# Tuning a minibinder against an N-acetyltransferase

## The starting design

The starting design was a 68-residue minibinder that laid its β-sheet against a strand and a neighboring helix of its target, an N-acetyltransferase. All structures and effects described here came from prediction rather than measurement, and real binding may differ.

Target sequence: MMGDRDAVVVRQIVELPDQLDQLLLEAEAEGFEMISVLQDEWRSGANRFERPGEILALATIDGEVAGIGGTTQDFMDSGWLRMRRFYVRPAYRRLGVGRQIALFVLEHAKAFDRPIVLYTAGPEAEAFWPTIGFIPIERDNTTHIFRGKQ

Starting binder: MSEDEEPVLMITYTFRDEKTGEIDFQGFIFANKKLGLPIKLIILRNGKLKTIEVKSIEEGEEILEKLR

A model of the two together, with the target as the first chain:
């Protein structure tokens, strides 16, 4: 039977998983800081994704961590939300994991009727975000915005 | 406060063409019981998203099986 479940599950997490160390190691090996910053801000209490509209999501494939991502309050405008902390493990790329996390987070954030912004680069990401309602915008530290019902 | 909150999750189903192995369509079942939102089935086919409210995860799965 084709069409088997991908075994990709994206869910909210309210505690950092033990497997975050794997993401940290891999992200640092690629020169990325988003996982170390996530960990530092969680531990200090500066950001635990607890404000209205915020969520942190974890993607697993067959029980193994594949990626992470979330929304935070926007650091430029506290009335807005921002897509932050996205990382997909190299072994799980080209499987749509990043898009699935983004869709999950957006569906949650949409319920709060606030502008949602992001910064992204690269042709694949730039092609993806408009398919779910994001549009380009000129704003510091921002490339795209989702306005929802506004 | 740590809540035993209703789950917020998404389950993804991928349906492939048997001859080519290419993705024909995907279904995403989104449940946000924390906010009391209706369960949504989101279908991605030919680069287009379609959203349907469903009563349960099982209903979403049934709709996807009928699309294959």

Along the binder's first strand, V8, M10 and T12 made backbone hydrogen bonds with target Q12, V10 and D6, respectively. Binder M10, F28, F30 and I42 covered the target helix bearing Q100, L103, F104, E107 and H108, while binder K40 formed a salt bridge with target E107.

A script chose the changes. Each mutant was built on and compared with the reference, meaning the best design so far, and its changes were carried forward only if it improved on that design.

## V8W+F30Y

Binder V8, in the first strand, rested against target I55 and F104, and binder F30, in the second, covered target F104, E107 and H108. The predicted effect of enlarging both was to weaken binding.

The mutant could not be placed reliably on the target. Crowding around target F104 was plausible, but neither change was tested alone.

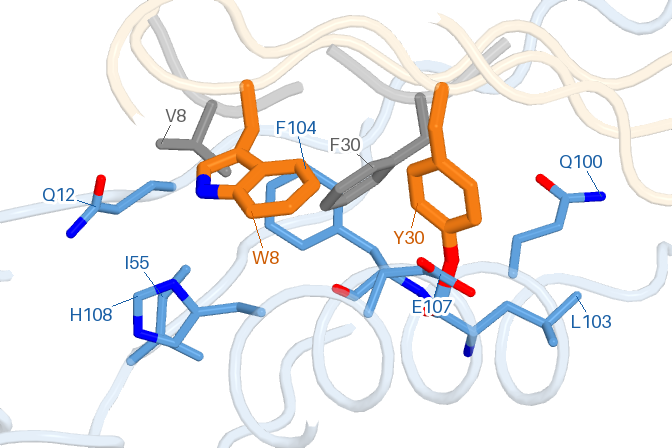
V8W+F30Y near target I55, F104, E107 and H108, with old side chains in gray, new ones in orange and target residues in blue. Each close-up shows one of several predicted models, with close polar atoms joined by dashes; the text follows the consensus of the predictions, so the two can differ.

## V8Y+I11N

Tyrosine replaced binder V8 beside target I55 and F104, and asparagine replaced binder I11, which lay against target R5. The prediction flagged the pair for a possible loss of affinity.

No dependable pose emerged. Extra bulk at binder position 8 or reduced nonpolar surface at position 11 might have been responsible.

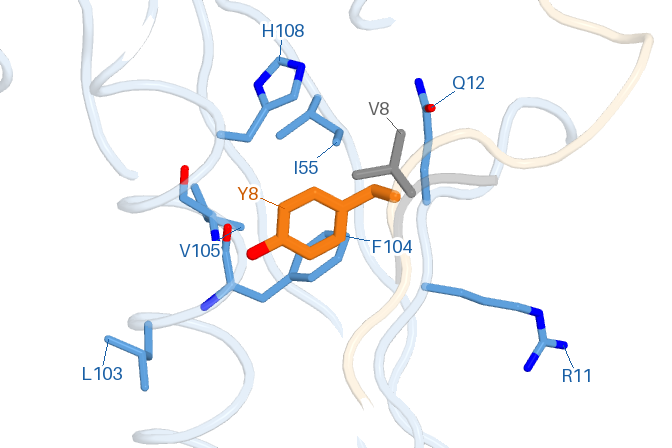
V8Y laid onto the earlier design's pose, near target Q12, I55, F104 and H108.

## R68K

The binder's C-terminal residue, R68, touched target M1. The R68K mutant was expected to be about as able to bind as the reference, so it was not kept.

The lysine formed a hydrogen bond to the backbone of target M1. Arginine and lysine are both long, flexible and positive, which probably made them interchangeable here.

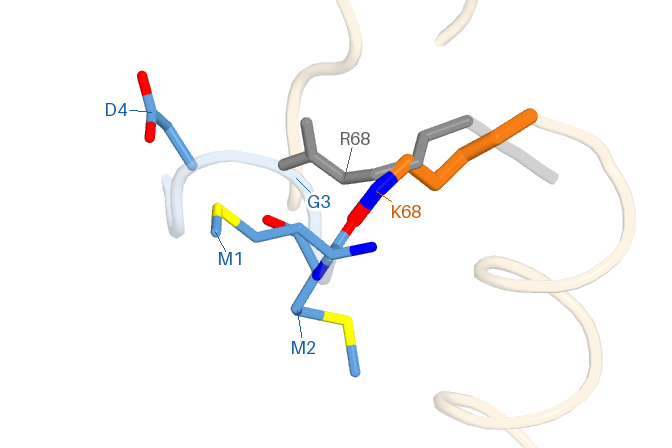
R68K beside target M1, M2, G3 and D4.

## V8Y+I11M

Binder V8, against target I55 and F104, again became tyrosine, while binder I11, against target R5, became methionine. Swapping these in left a weaker predicted binder.

Its placement was uncertain. Keeping position 11 nonpolar had not rescued the tyrosine mutant, which cast suspicion on bulk at position 8 without isolating it.

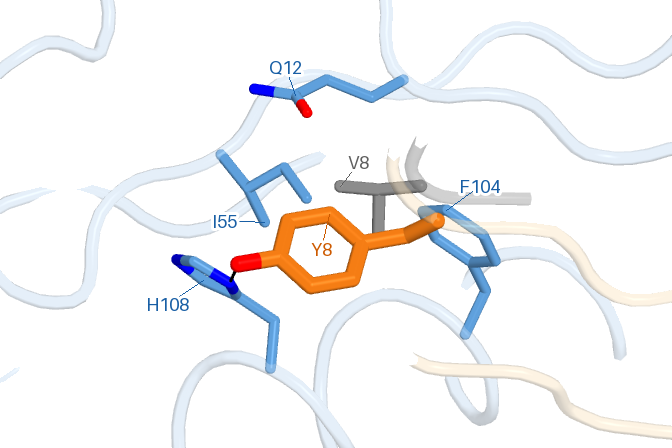
V8Y among target Q12, I55, F104 and H108.

## Q26H+N32Q

In the binder's second strand, Q26 only grazed target D6 and Q100, and N32 just reached target H108. The computed verdict on histidine and glutamine at these sites was an impaired binder.

There was no trustworthy pose, and the faint original contacts did not explain the loss.

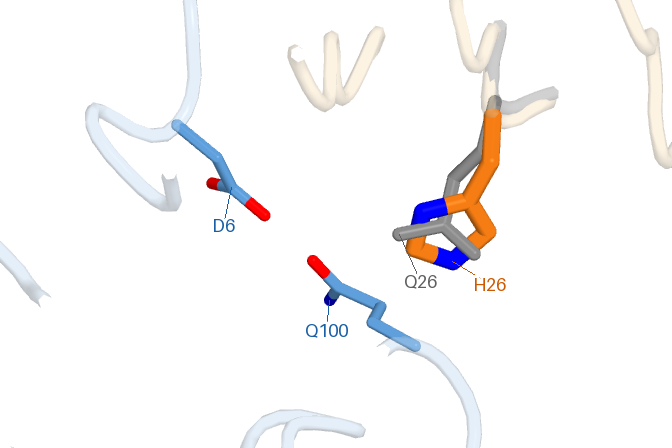
Q26H overlaid on the earlier design's pose, near target D6 and Q100.

## I42V

Binder I42, in the third strand, leaned on target E107. With valine in its place, predicted binding appeared diminished.

The new contacts could not be established. Valine keeps isoleucine's branching but is a carbon shorter, so that extra reach may have mattered for packing against the target helix or within the binder.

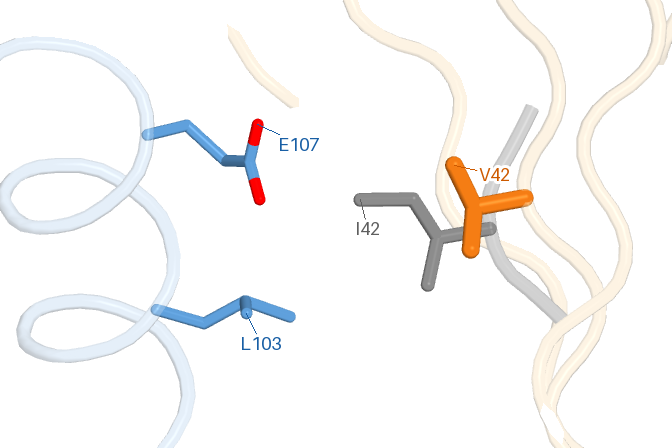
I42V next to target L103 and E107.

## M10I+N32L

Binder M10 nestled among target V10, Q100, L103 and F104, whereas binder N32 skimmed target H108. What isoleucine and leucine did at these positions was weaken the modelled binding.

The complex was too uncertain to read. Isoleucine, branched close to the backbone, may have fitted poorly where flexible methionine had lain, although N32L could also have caused the loss.

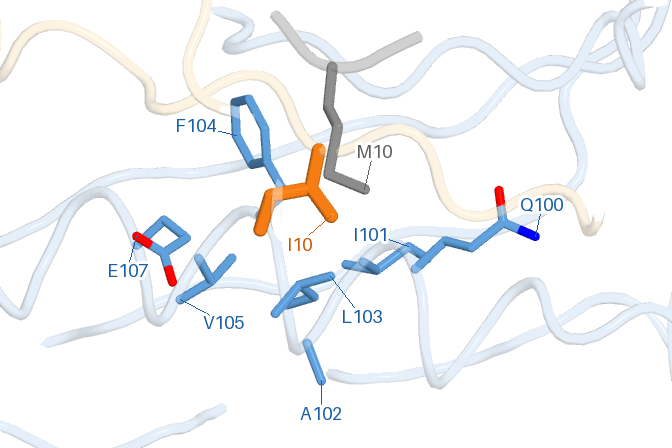
M10I laid onto the earlier design's pose, facing target Q100, L103, F104 and E107.

## N32V

Binder N32, at the edge of target H108, was now changed alone. Valine drew a computed warning of possibly lower affinity.

Again the pose was unresolved. Glutamine, leucine and valine had all appeared here in poorer mutants, suggesting that asparagine's short polar side chain mattered more than its light contact implied.

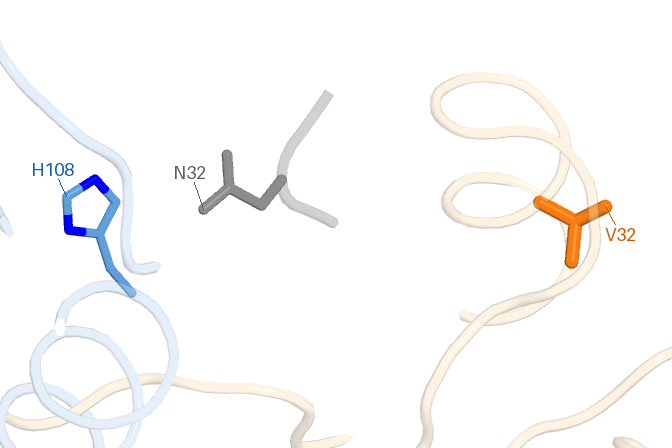
N32V superimposed on the earlier design's pose, beside target H108.

## T12V+R68S

Binder T12 paired with the backbone of target D6 and both touched and hydrogen-bonded to target Q100. Binder R68 lay against target M1. The mutant with valine and serine was predicted to be far better able to bind, and it became the reference.

Binder V12 still touched target Q100, but now packed against target V8 and paired with its backbone. Binder positions 8, 10 and 12 thus faced target positions 12, 10 and 8, a regular antiparallel pattern that strand-favoring valine may have encouraged. Binder S68 had no stable contact. Binder Y13, T14 and F28 lost their respective contacts with target R5, D6 and Q100. The gain could not be assigned to either change alone.

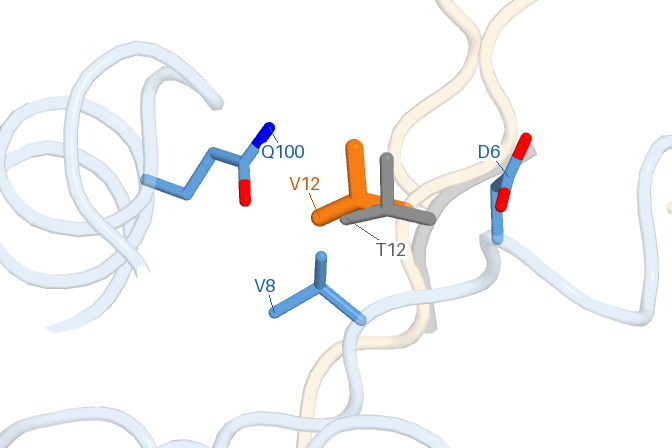
T12V with target D6, V8 and Q100.

## F28H

In the new reference, binder F28 lay on target L103 from the second strand. Swapping in histidine gave a stronger predicted binder, and the change was carried forward.

Binder H28 still lay on target L103, while binder E65 lost contact with target M2. The contacts offered no clear explanation, though a smaller, more polar ring may have suited a site near polar target Q100.

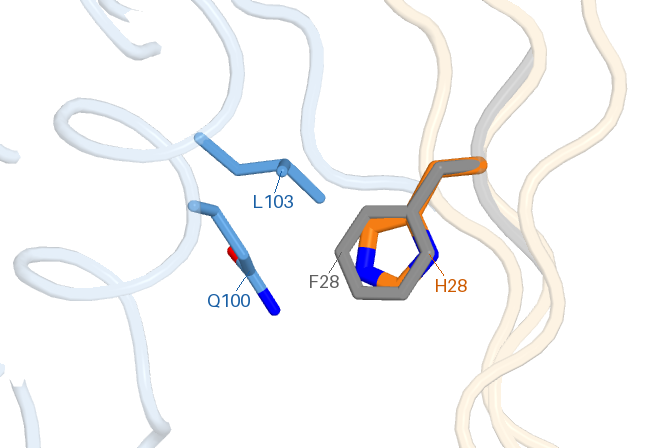
F28H beside target Q100 and L103.

## Y13Q+L44Y

Binder Y13, in the first strand, touched target A7, and binder L44, in the third, touched target R99. For glutamine and tyrosine there, the predicted verdict was a severely impaired binder.

Binder Q13 made no lasting contact, while Y44 stayed against target R99. Added packing elsewhere, including binder L49 on target L103, did not compensate. Losing the ring beside target A7 was one possible cause, and bulk at binder position 44 another.

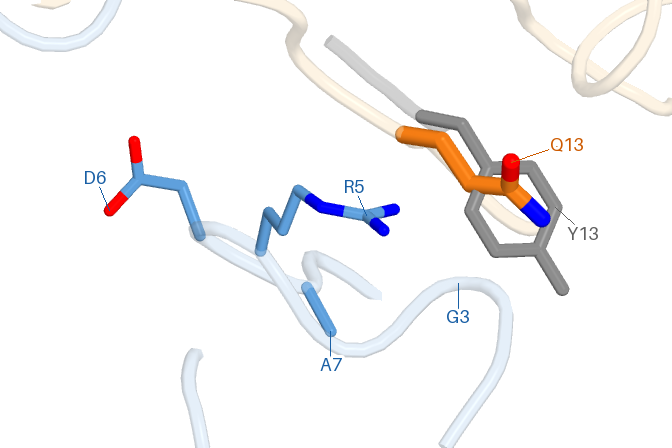
Y13Q near target G3, R5, D6 and A7.

## H28F+E61P

Binder H28, on target L103, reverted to phenylalanine, and E61, in the binder's helix with no steady target partner, became proline. In the presence of both changes, modelled binding appeared greatly diminished.

Binder F28 kept the contact with target L103 and P61 made none, but binder V8 slipped off target I55. The reversion undid an earlier gain, and proline, lacking the backbone NH needed for helical hydrogen bonding, probably strained the fold too.

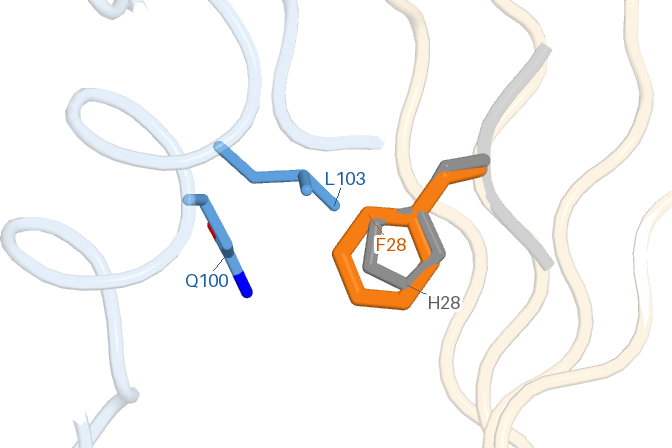
H28F beside target Q100 and L103.

## Y13F+L49N

Binder Y13, against target A7, lost its hydroxyl, and binder L49, reaching target I132 from the fourth strand, became asparagine. Their computed effect was to weaken binding sharply.

No reliable placement was found. Putting a polar amide against nonpolar target I132 seemed the harsher change, but a role for the tyrosine hydroxyl could not be excluded.

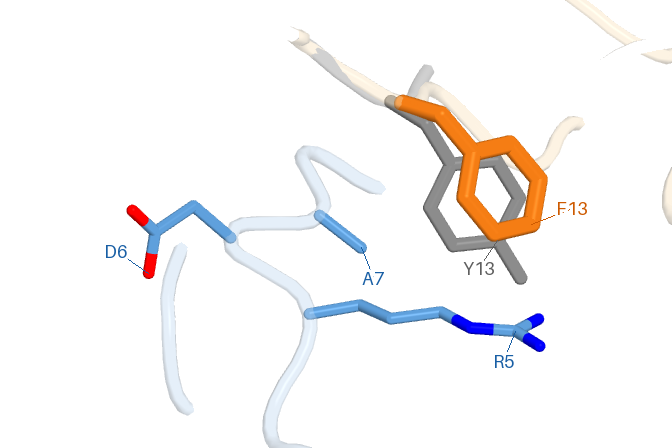
Y13F laid onto the earlier design's pose, near target R5, D6 and A7.

## K34R+L37V

Binder loop residues K34 and L37 only brushed target Q12 and A111, respectively. These conservative changes were flagged for a possible drop in predicted affinity.

The replacements touched the same partners just as lightly, and binder M10 gained packing against target L103. Nothing in these contacts accounted for the decline.

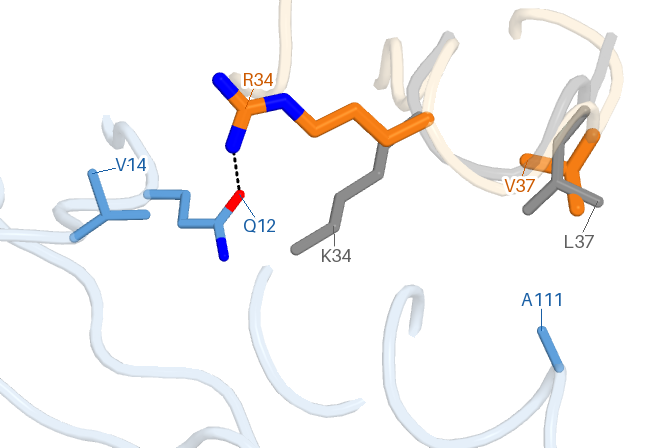
K34R+L37V near target Q12, V14 and A111.

## V8Y+L49W

Binder V8 sat among target Q12, I55 and F104, and binder L49 met target I132. With large aromatic rings at both positions, the mutant was expected to be much less able to bind.

Binder Y8 kept valine's contacts and added packing and a hydrogen bond with target H108. However, H108 lost its packing with binder F30 and the hydrogen bond it had with binder N32 in the reference. Binder W49 touched target R99 instead of I132. The rings may have gained their new contacts at the expense of more useful ones.

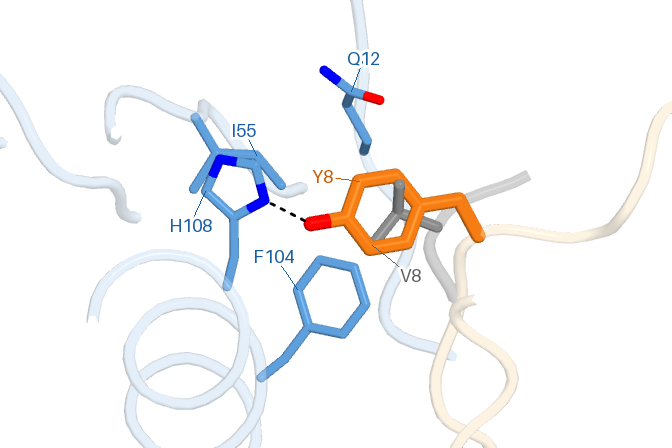
V8Y with target Q12, I55, F104 and H108.

## V8R+I42H

Arginine replaced binder V8 beside target Q12, I55 and F104, and histidine replaced binder I42, by now resting on target L103 and E107. Swapping in this pair left a far weaker predicted binder.

The pose could not be trusted. Both changes put polar groups against largely nonpolar surfaces, where shedding their surrounding water would probably have been costly.

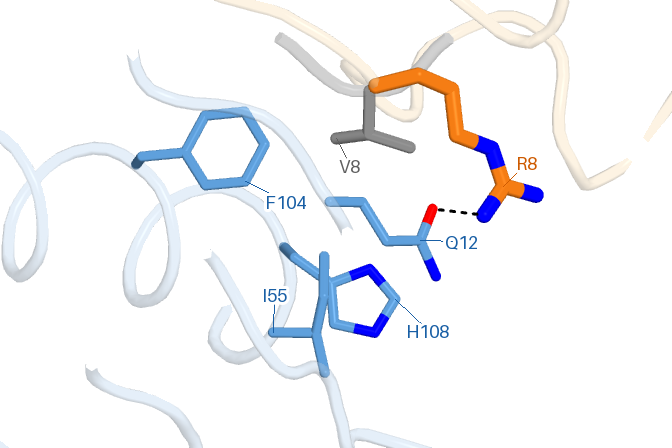
V8R among target Q12, I55, F104 and H108.

## E18K+Q26E

Binder E18, in a loop, had no consistent target contact, and binder Q26 lightly touched target Q100. The computed verdict on lysine and glutamate there was an improved binder, which became the reference.

Binder E26 formed a salt bridge with target R99 and a hydrogen bond to target Q100, while K18 remained unengaged. The binder's first strand also gained contacts: T14 paired with the backbone of target D4, F15 met target G3, and R16 met target D4. The new charge pair was the likeliest explanation, although E18K might have contributed indirectly.

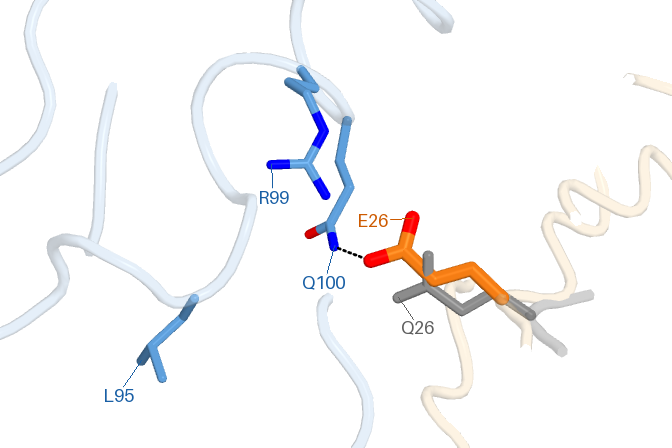
Q26E near target L95, R99 and Q100.

## R16A+K34D

Binder R16 lay against target D4, and binder K34 grazed target Q12. With alanine and aspartate present, predicted binding appeared strongly diminished.

Binder A16 still touched target D4 and hydrogen-bonded to it through the backbone, and D34 remained marginal to target Q12. Binder N32 and L35 both lost their contacts with target H108. The charge reversal may have disturbed that loop, or removing a positive charge near target D4 may have hurt.

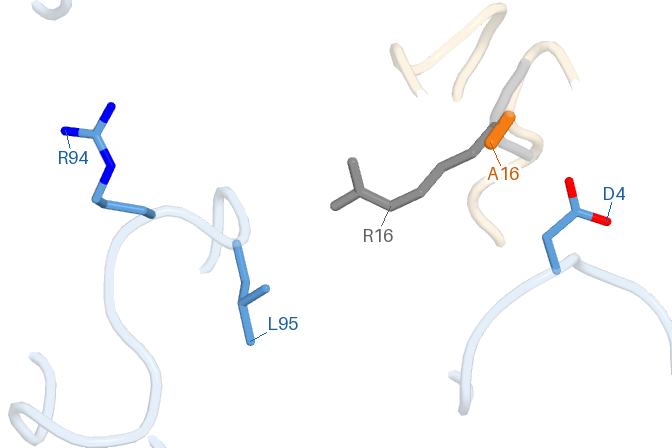
R16A near target D4, R94 and L95.

## S68R

Binder S68, which had no stable partner on the target, reverted to arginine. The expected effect was to weaken binding greatly.

Binder R68 formed a salt bridge with target D4, and binder K40 no longer sat close to the like charge of target K110. Both looked favorable, so the contacts did not explain the result. Since lysine had earlier matched arginine, a long positive side chain here perhaps held the target's N-terminus in a poorer arrangement. The reversion also suggested that R68S had contributed to the earlier gain.

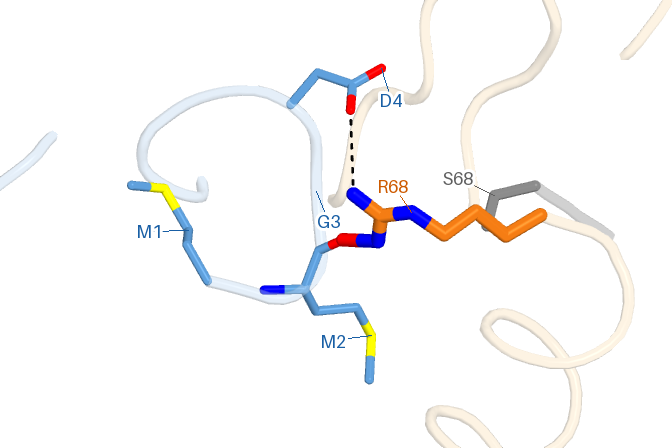
S68R beside target M1, M2, G3 and D4.

## The resulting design

The best design carried T12V+E18K+Q26E+F28H+R68S. It was predicted to bind far better than the start, with a confidently modelled interface.

Final binder: MSEDEEPVLMIVYTFRDKKTGEIDFEGHIFANKKLGLPIKLIILRNGKLKTIEVKSIEEGEEILEKLS

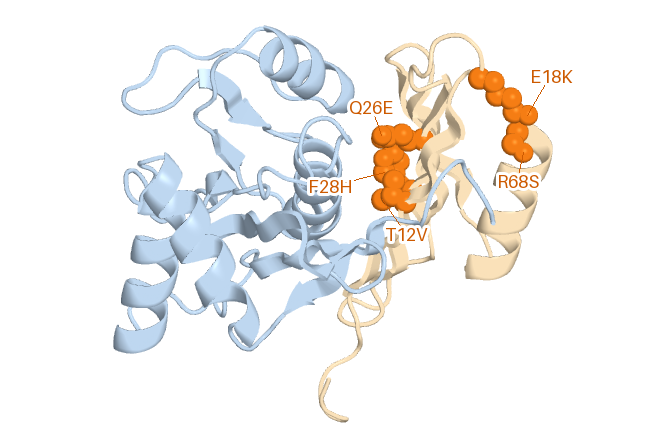
The whole final complex, with the target in pale blue, the binder in pale orange and side chains that differ from the start as orange spheres.

## What this target wants from a binder

The predictions favored a binder strand pairing with target Q12, V10 and V8, with compact valines at binder positions 8 and 12 and flexible methionine at 10. Beside it, they favored keeping nonpolar cover: binder F30 on target F104, I42 on target L103 and E107, and L49 on target I132. Binder Y13 lay against target A7, and both mutants replacing it fared much worse, though each carried a second change.

Around this core, the preferred binder residues were polar: glutamate at 26 facing target R99 and Q100, histidine at 28 on target L103, asparagine at 32 bonding to target H108, and serine at 68. Binder K40 retained its salt bridge with target E107 but was never varied.

Single changes argued against valine at binder positions 32 and 42 and arginine at 68. Paired changes argued, less directly, against bulky or charged residues at 8, polar residues at 42 or 49, proline in the helix, and alterations to the loop around 34. Added hydrogen bonds and salt bridges did not by themselves ensure better predicted binding.